Varying a minibinder against a putative pterin-4-alpha-carbinolamine dehydratase

Our target is a putative pterin-4-alpha-carbinolamine dehydratase: MMSQTELLRKKSHPVDQALTPEEIQQYLTVLDGWSLQGLHIAKSFEFKNYYQTIAFVNAIAFIVHTEDHHPELEVGYNRCVVKFYTHSVNEGLGGISENDFICAAKIDALAGNQFAPMSH

We start from this 63-residue minibinder: SLFGMPIDLYSLGPDATDDEIEETAELMLQALEKWGPGLPKEERDRIRAEYKEILRKLEEKRQ

Predicted complex (target, then binder):
């Protein structure tokens, strides 16, 4: 069964073909707050202040290094929009791949586990 | 790029309060422990030392 927990266990891997629209929709039902926006899947994250926003951006680099798969970011003073897209699929024409969803799930875990109130 | 290196908290601007800097440094250290094992050891050690030094300076300032 496809789940957020299963996505978190996966690692980005070589892919040749983009997901179909039906497959994209199936992955979107597993994750909260992610949607298609143009060519990307995207989610907006809000923070207490600018310093926690930038800390989140810096921490994304830990995931990017491990996954070798980079988001695009739109950074404001207390918000960050994270966008994923895979350039290499469909012979370089691009599209959405499973790697976009693997990384999206890890970004969700980063936001929820490390930037939640200290009660965790 | 932002993804290749942590941004020094002091380089973000002079207006951060000591409590904000402390909270952010602690969050970064927690994120480094959880998500940082994929980084080269030298890079992890450098990042850890940078944020721990920030926390040390804040503790010294309060004394």
């Amino acid at each position: 069964m496809m789940s957020q927990t299963e996505l978190l266990r996966k690692k980005s891997h070589p892919v040749d073909q983009a997901l179909t629209p039906e497959e994209i929709q199936q992955y979107l039902t597993v994750l909260d707050g992610w949607s298609l926006q143009g060519l990307h899947i995207a989610k907006s994250f809000e923070f207490k202040n600018y310093y926690q926003t930038i800390a989140f951006v810096n921490a994304i680099a830990f995931i990017v290094h491990t996954e070798d798969h980079h988001p695009e970011l739109e950074v404001g003073y207390n918000r960050c929009v994270v966008k994923f897209y895979t350039h290499s699929v469909n012979e370089g024409l691009g599209g959405i791949s499973e790697n976009d969803f693997i990384c999206a799930a890890k970004i969700d875990a980063l936001a929820g586990n490390q930037f939640a109130p200290m009660s965790h | 790029s932002l993804f290749g290196m942590p941004i020094d908290l002091y380089s973000l601007g002079p207006d951060a309060t000591d409590d904000e800097i402390e909270e952010t440094a602690e969050l970064m250290l927690q994120a480094l422990e959880k998500w940082g094992p994929g980084l080269p050891k030298e890079e992890r050690d450098r990042i850890r030392a940078e944020y721990k030094e920030i926390l040390r300076k804040l503790e010294e300032k309060r004394q």

The site is mostly helical. At one end, target Y50, Y51 and I54 meet L12 of the binder's first helix. Further along, target F62 is surrounded by binder M28, A31, L32 and W35 from the second helix, L39 from the following loop, and I47 from the third helix. Binder E23 adds a salt bridge to target K48.

Every structure and outcome here is a computed prediction, with no measurements behind it. Substitutions are always in the binder, and we compare each candidate with the running best from which it is made.

The L2V/E23Q/G38Y variant should bind less tightly than the starting design. Glutamine lacks the charge for the salt bridge to target K48, and tyrosine may crowd a loop that brushes target H65 and T66. The variant has no reliable placement, so these remain guesses.

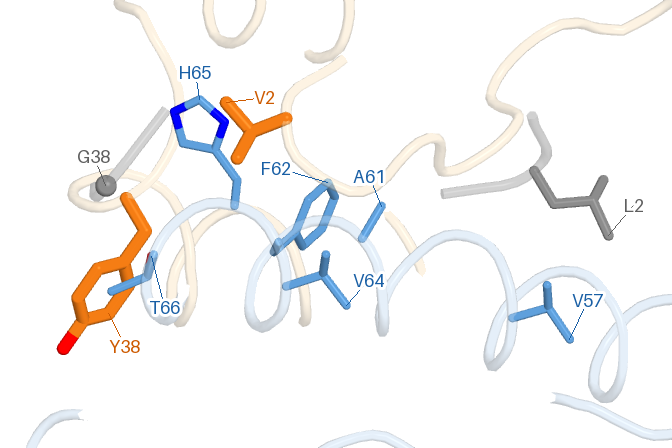
G38Y and L2V are laid onto the earlier pose near target A61, H65 and T66, with old side chains gray, new ones orange and target residues blue. Here and below, any dashes link polar atoms that lie close in one sampled model; the text follows the consensus of the predictions, so the two can differ.

In the L2I variant, predicted recognition is about equal to that of the start. Neither side chain at this loop position holds a steady contact, and binder T24 loses its packing against target Y51 at no evident cost.

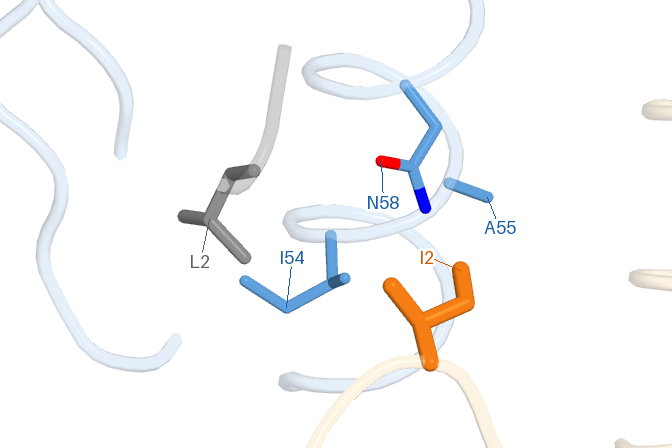
L2I is shown with target I54, A55 and N58, the old binder laid onto the new pose.

Bearing L12I/A31W/L39Y, the binder is expected to bind with roughly unchanged strength. The original residues touch the patches around target Y51 and F62, but we cannot place their replacements with confidence. The tie teaches us little, and we keep the starting design.

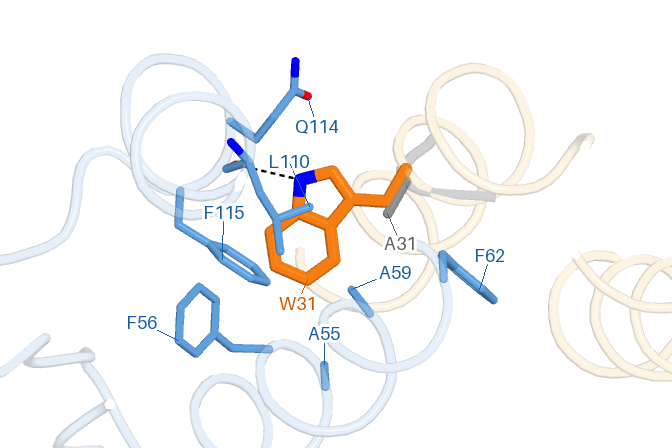
A31W is shown with target A59, F62, L110 and Q114.

Incorporating F3Y/P6M/L9M is predicted to boost affinity. In the binder's opening loop, P6 only grazes target N58, whereas the longer, flexible M6 lies against N58 and F62. Binder Y3 gives up the contacts of F3 with target A61 and V64, binder L2 settles onto target A61 and H65, and binder M9 finds no steady partner. M6 is a plausible contributor, though nothing isolates it. We carry all three forward.

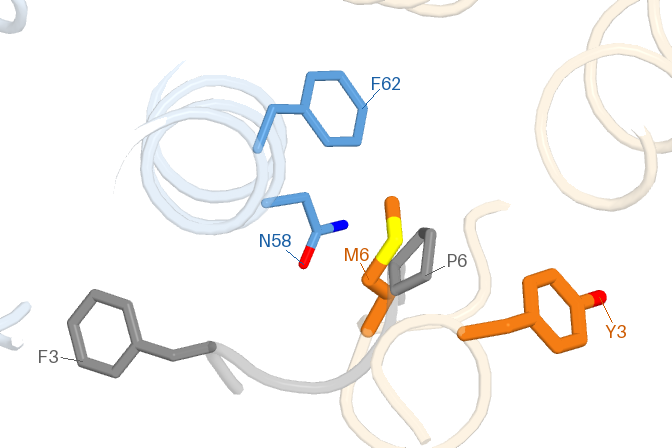
F3Y and P6M are shown with target N58 and F62, the old binder laid onto the new pose.

The A31W/I47L variant should bind less tightly than the running best. Both original residues touch target F62, and tryptophan may be too large for the space alanine occupies. Yet A31W also appears in the earlier tie, and this pose too is uncertain, so we cannot assign blame.

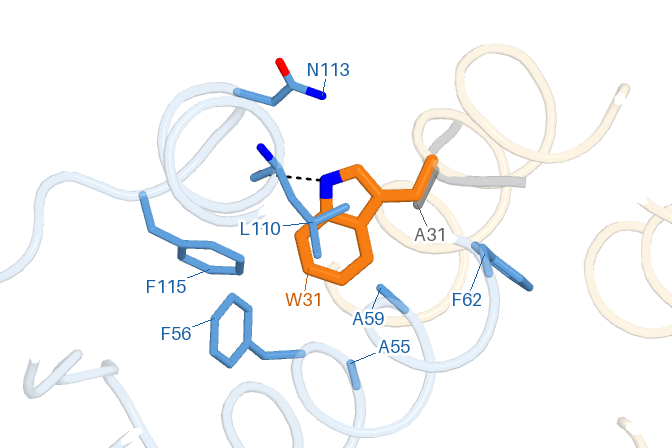
A31W is shown with target F56, A59, F62 and L110.

In the L39M variant, modelled recognition is poorer. Binder L39 rests against target F62 and H65, while with methionine no dependable pose emerges. This is a lone substitution, so we can infer that the loop prefers leucine, perhaps for its more compact, branched shape.

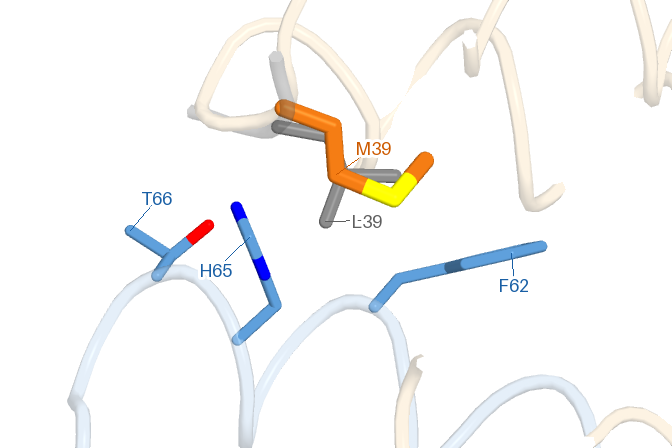
L39M is shown with target F62, H65 and T66.

Bearing D15G, the binder is predicted to bind more strongly, and we keep the substitution. Both residues merely skim target Y51, so contacts do not explain the gain. Glycine may let the end of the first helix turn more easily, or removing the charge may help.

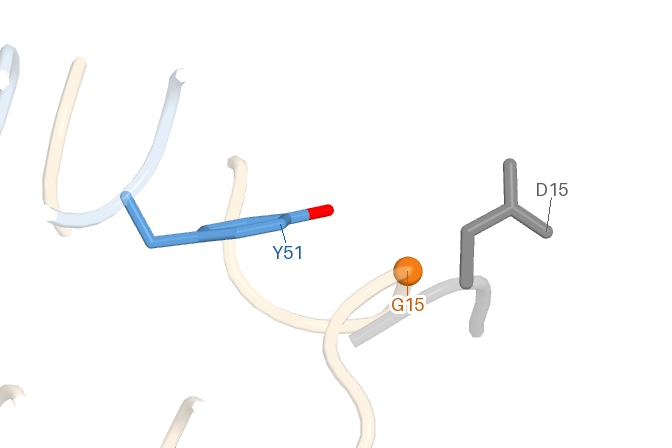
D15G is shown beside target Y51.

Incorporating L12I/T24V should boost affinity. In the running best, L12 reaches only target Y50, whereas isoleucine also reaches Y51 and I54. On the binder's second helix, valine replaces threonine's hydroxyl with a methyl, turning a glancing approach to target Y51 and A55 into proper packing. A fuller nonpolar surface around Y51 is the likely benefit, and both substitutions stay.

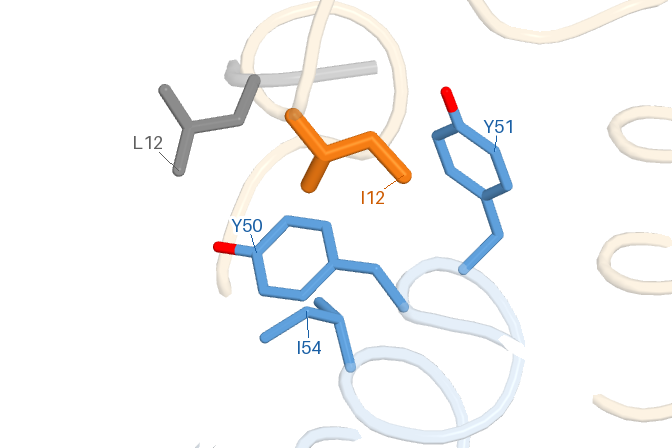
L12I is shown with target Y50, Y51 and I54.

The A31V/L39M variant should bind far less tightly than the running best. Binder M39 keeps the contacts with target F62 and H65, and V31 extends alanine's contact with target F62 to A59, L110 and Q114. So touching more of the target need not mean fitting it better. Valine may wedge the helices apart, although L39M is already unfavorable alone and may share the cost.

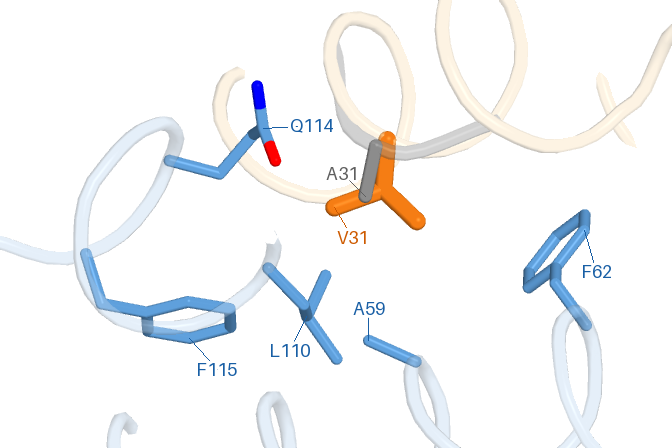
A31V is shown with target A59, F62, L110 and Q114.

In the L2I variant of this running best, computed recognition is essentially the same. Position 2 now lies against target A61, F62 and H65, and either isomer covers that patch. We keep leucine.

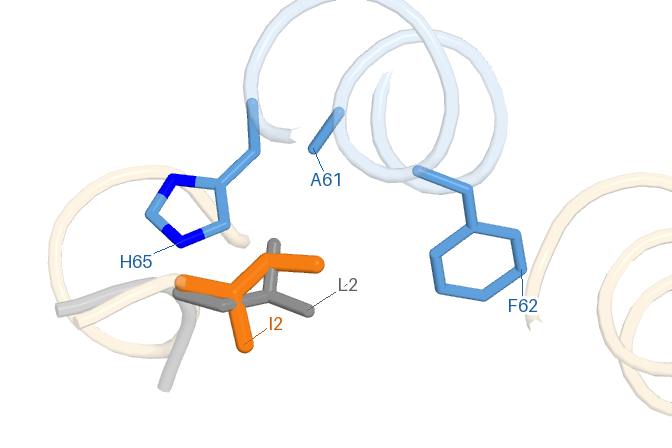
L2I is shown with target A61, F62 and H65.

Bearing G13L, the binder is expected to bind more strongly. Neither residue has a steady target contact, but elsewhere binder M9 meets target I54, and the backbones of binder G15 and G38 gain hydrogen bonds to target Y51 and T66, respectively. Leucine favors a helix much more than glycine does, so it may steady the first helix and position its neighbors. We carry it forward.

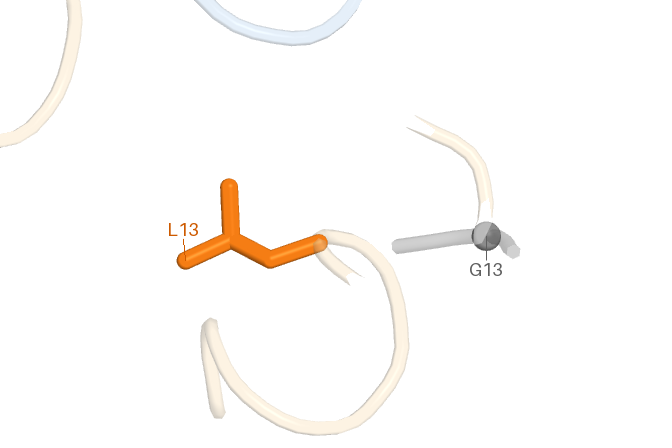
G13L is shown with the old binder laid onto the new pose and no target residue close enough to draw.

Incorporating L2I here should leave affinity about where it is. Isoleucine adds target F62 to leucine's contacts with A61 and H65, and binder M5 picks up target A61, but no clear benefit follows.

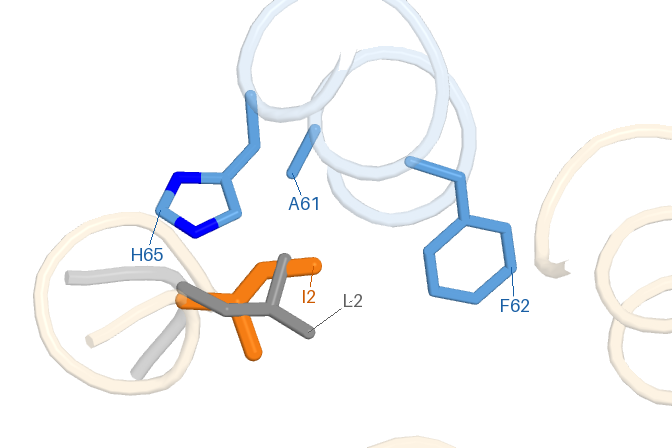
L2I appears beside target A61, F62 and H65.

The L2I/K34G/E50Q variant should bind less tightly than the running best. Position 2 trades target H65 for F62, position 34 skims target P117 instead of Q114, and position 50 stays out of contact. Binder Q30 and A31 gain hydrogen bonds to the target backbone at Q114 and F115, while binder G38 loses its bond to target T66. Since L2I alone is neutral, suspicion falls on the other two; glycine may loosen the second helix.

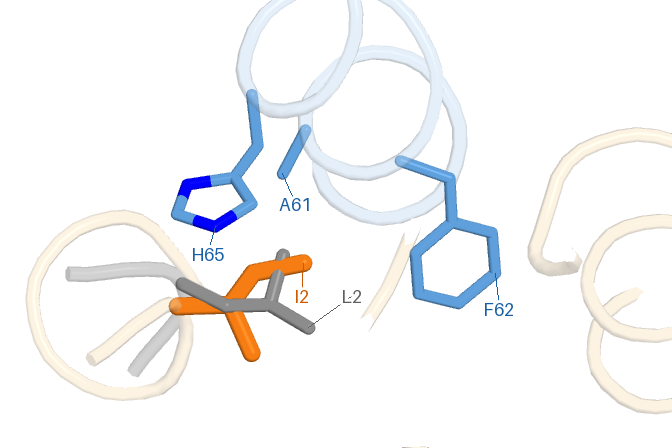
L2I is drawn against target A61, F62 and H65.

In the Y10E variant, predicted recognition is improved, and it becomes the running best. Neither residue steadily touches the target, so the contacts offer no explanation. Glutamate may simply suit this spot on the first helix better than an aromatic ring does.

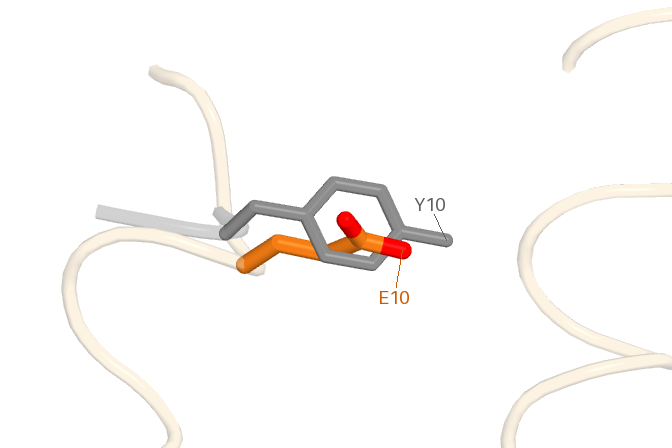
Y10E is shown with no target residue close enough to draw.

Bearing I12V/A16G/M28A, the binder is predicted to bind far less strongly. Every one of these side chains shrinks. Binder V12 loses target I54, and G16 keeps its backbone hydrogen bond to target Y51 but loses the packing. Binder M28 spans target A55, N58 and F62, whereas alanine scarcely reaches F62. New contacts from binder M9, L13 and A31 apparently cannot make up for the hollowed interface.

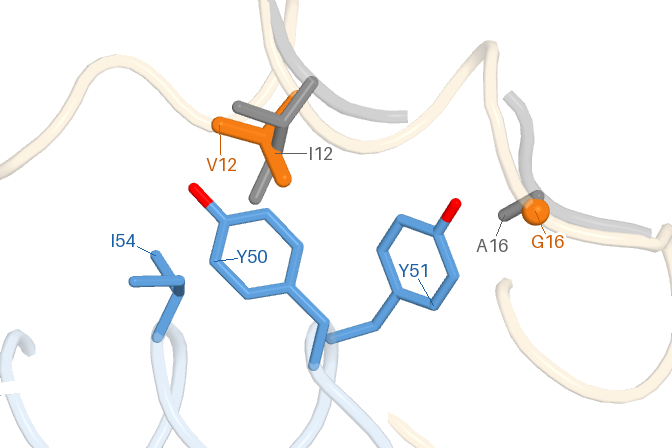
I12V and A16G are shown with target Y50, Y51 and I54.

Incorporating L32Y is expected to reduce affinity sharply. Tyrosine touches target F62 just as leucine does, but nearby binder W35 gains contact with F62 and loses its hydrogen bond to target Q114. The larger, more polar ring probably disturbs how the second helix sits.

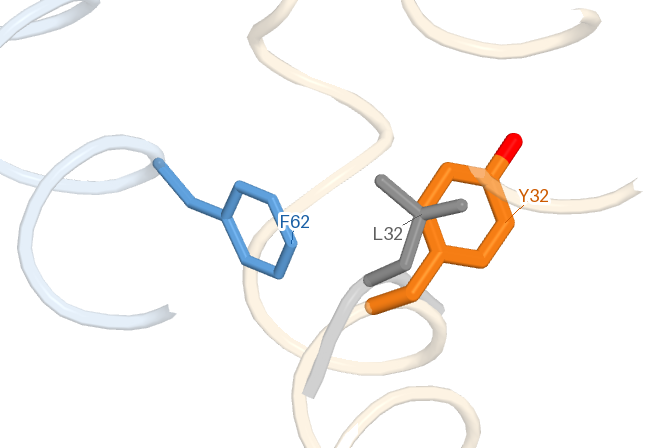
L32Y is shown beside target F62.

The L2I variant, now in the E10 background, should bind about as well as the running best. Isoleucine again adds target F62 to the contacts with A61 and H65, and again leucine stays.

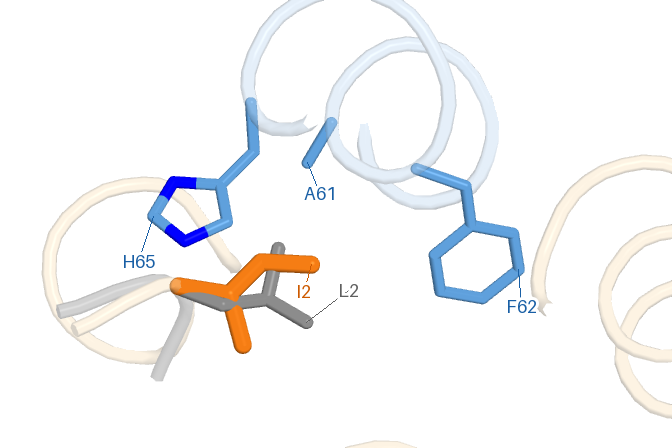
L2I is shown near target A61, F62 and H65.

In the L2I/Y3F/I21K variant, computed recognition is improved, and all three substitutions are kept. Binder I2 gains target F62, as it does when neutral on its own, and positions 3 and 21 have no steady contact before or after. Lysine may suit the surface of the second helix better than isoleucine, but we cannot separate that from restoring F3.

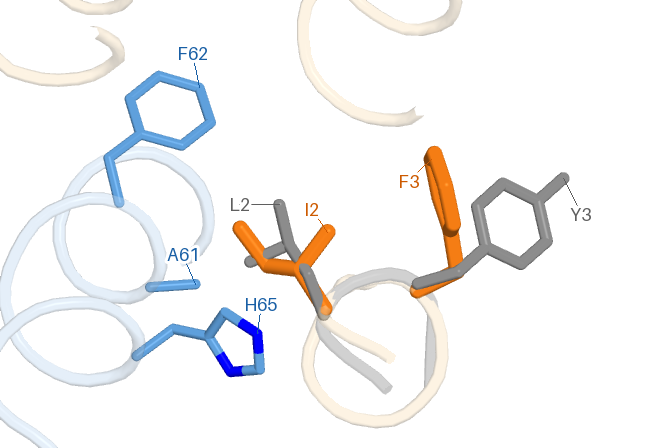
L2I and Y3F are shown with target A61, F62 and H65.

Bearing I2R, the binder is predicted to bind far less strongly. Arginine abandons isoleucine's contacts with target A61, F62 and H65, and binder M5 loses target A61, H65 and H70. Binder F3 and P40 now meet target H65 without rescuing the result. The opening loop seems to need a nonpolar anchor, so I2 stays.

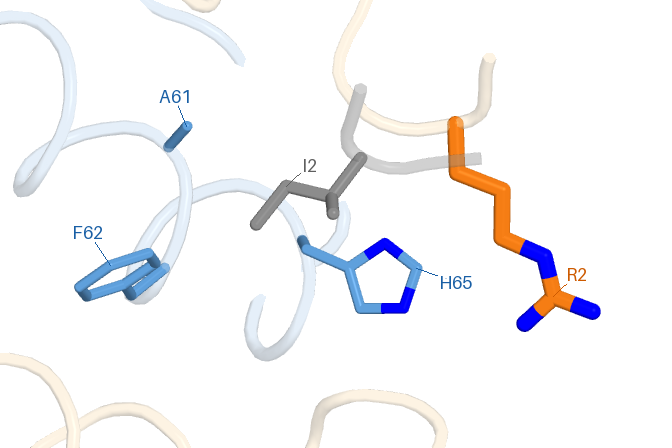
I2R is shown with target A61, F62 and H65.

That leaves L2I/P6M/L9M/Y10E/L12I/G13L/D15G/I21K/T24V as our overall best, with a confidently modelled interface and far better predicted binding than the start.

Here is its sequence: SIFGMMIDMESILPGATDDEKEEVAELMLQALEKWGPGLPKEERDRIRAEYKEILRKLEEKRQ

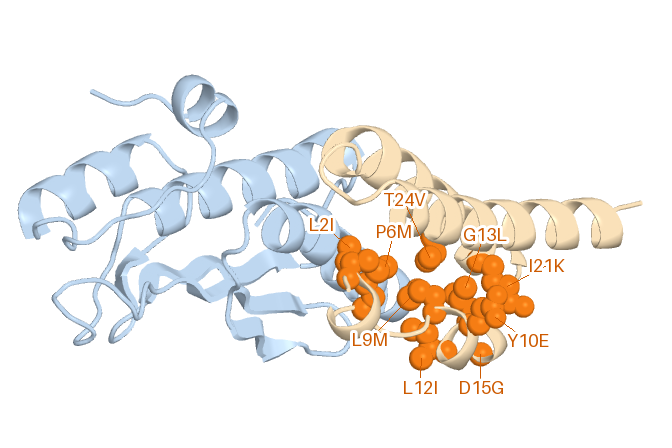
The final complex shows the target in pale blue and the binder in pale orange, with side chains that differ from the start as orange spheres.

So what does this target want? Around target F62, the predictions favor closely fitted nonpolar side chains, supplied by binder M6, M28, A31, L32, L39 and I47. Leucine is preferred to tyrosine at 32 and to methionine at 39. Keeping 31 small and 28 long also looks prudent, though that evidence comes from combined substitutions. Beside target A61 and H65, binder position 2 takes leucine or isoleucine, and arginine is to be avoided.

Around target Y50, Y51 and I54, the favored designs offer branched hydrophobes at binder positions 7, 12 and 24, with backbone hydrogen bonds from G15 and A16 to target Y51. They also retain binder E23 against target K48, binder L27 against target Q52 and F115, and binder W35 against target L110 and Q114, although none of these three is tested alone.

Away from the contacts, the predictions favor leucine at 13 and glutamate at 10, possibly because they support the helix that presents the binding residues. Overall, they favor a binder that covers both aromatic patches without crowding or hollowing the fit around target F62.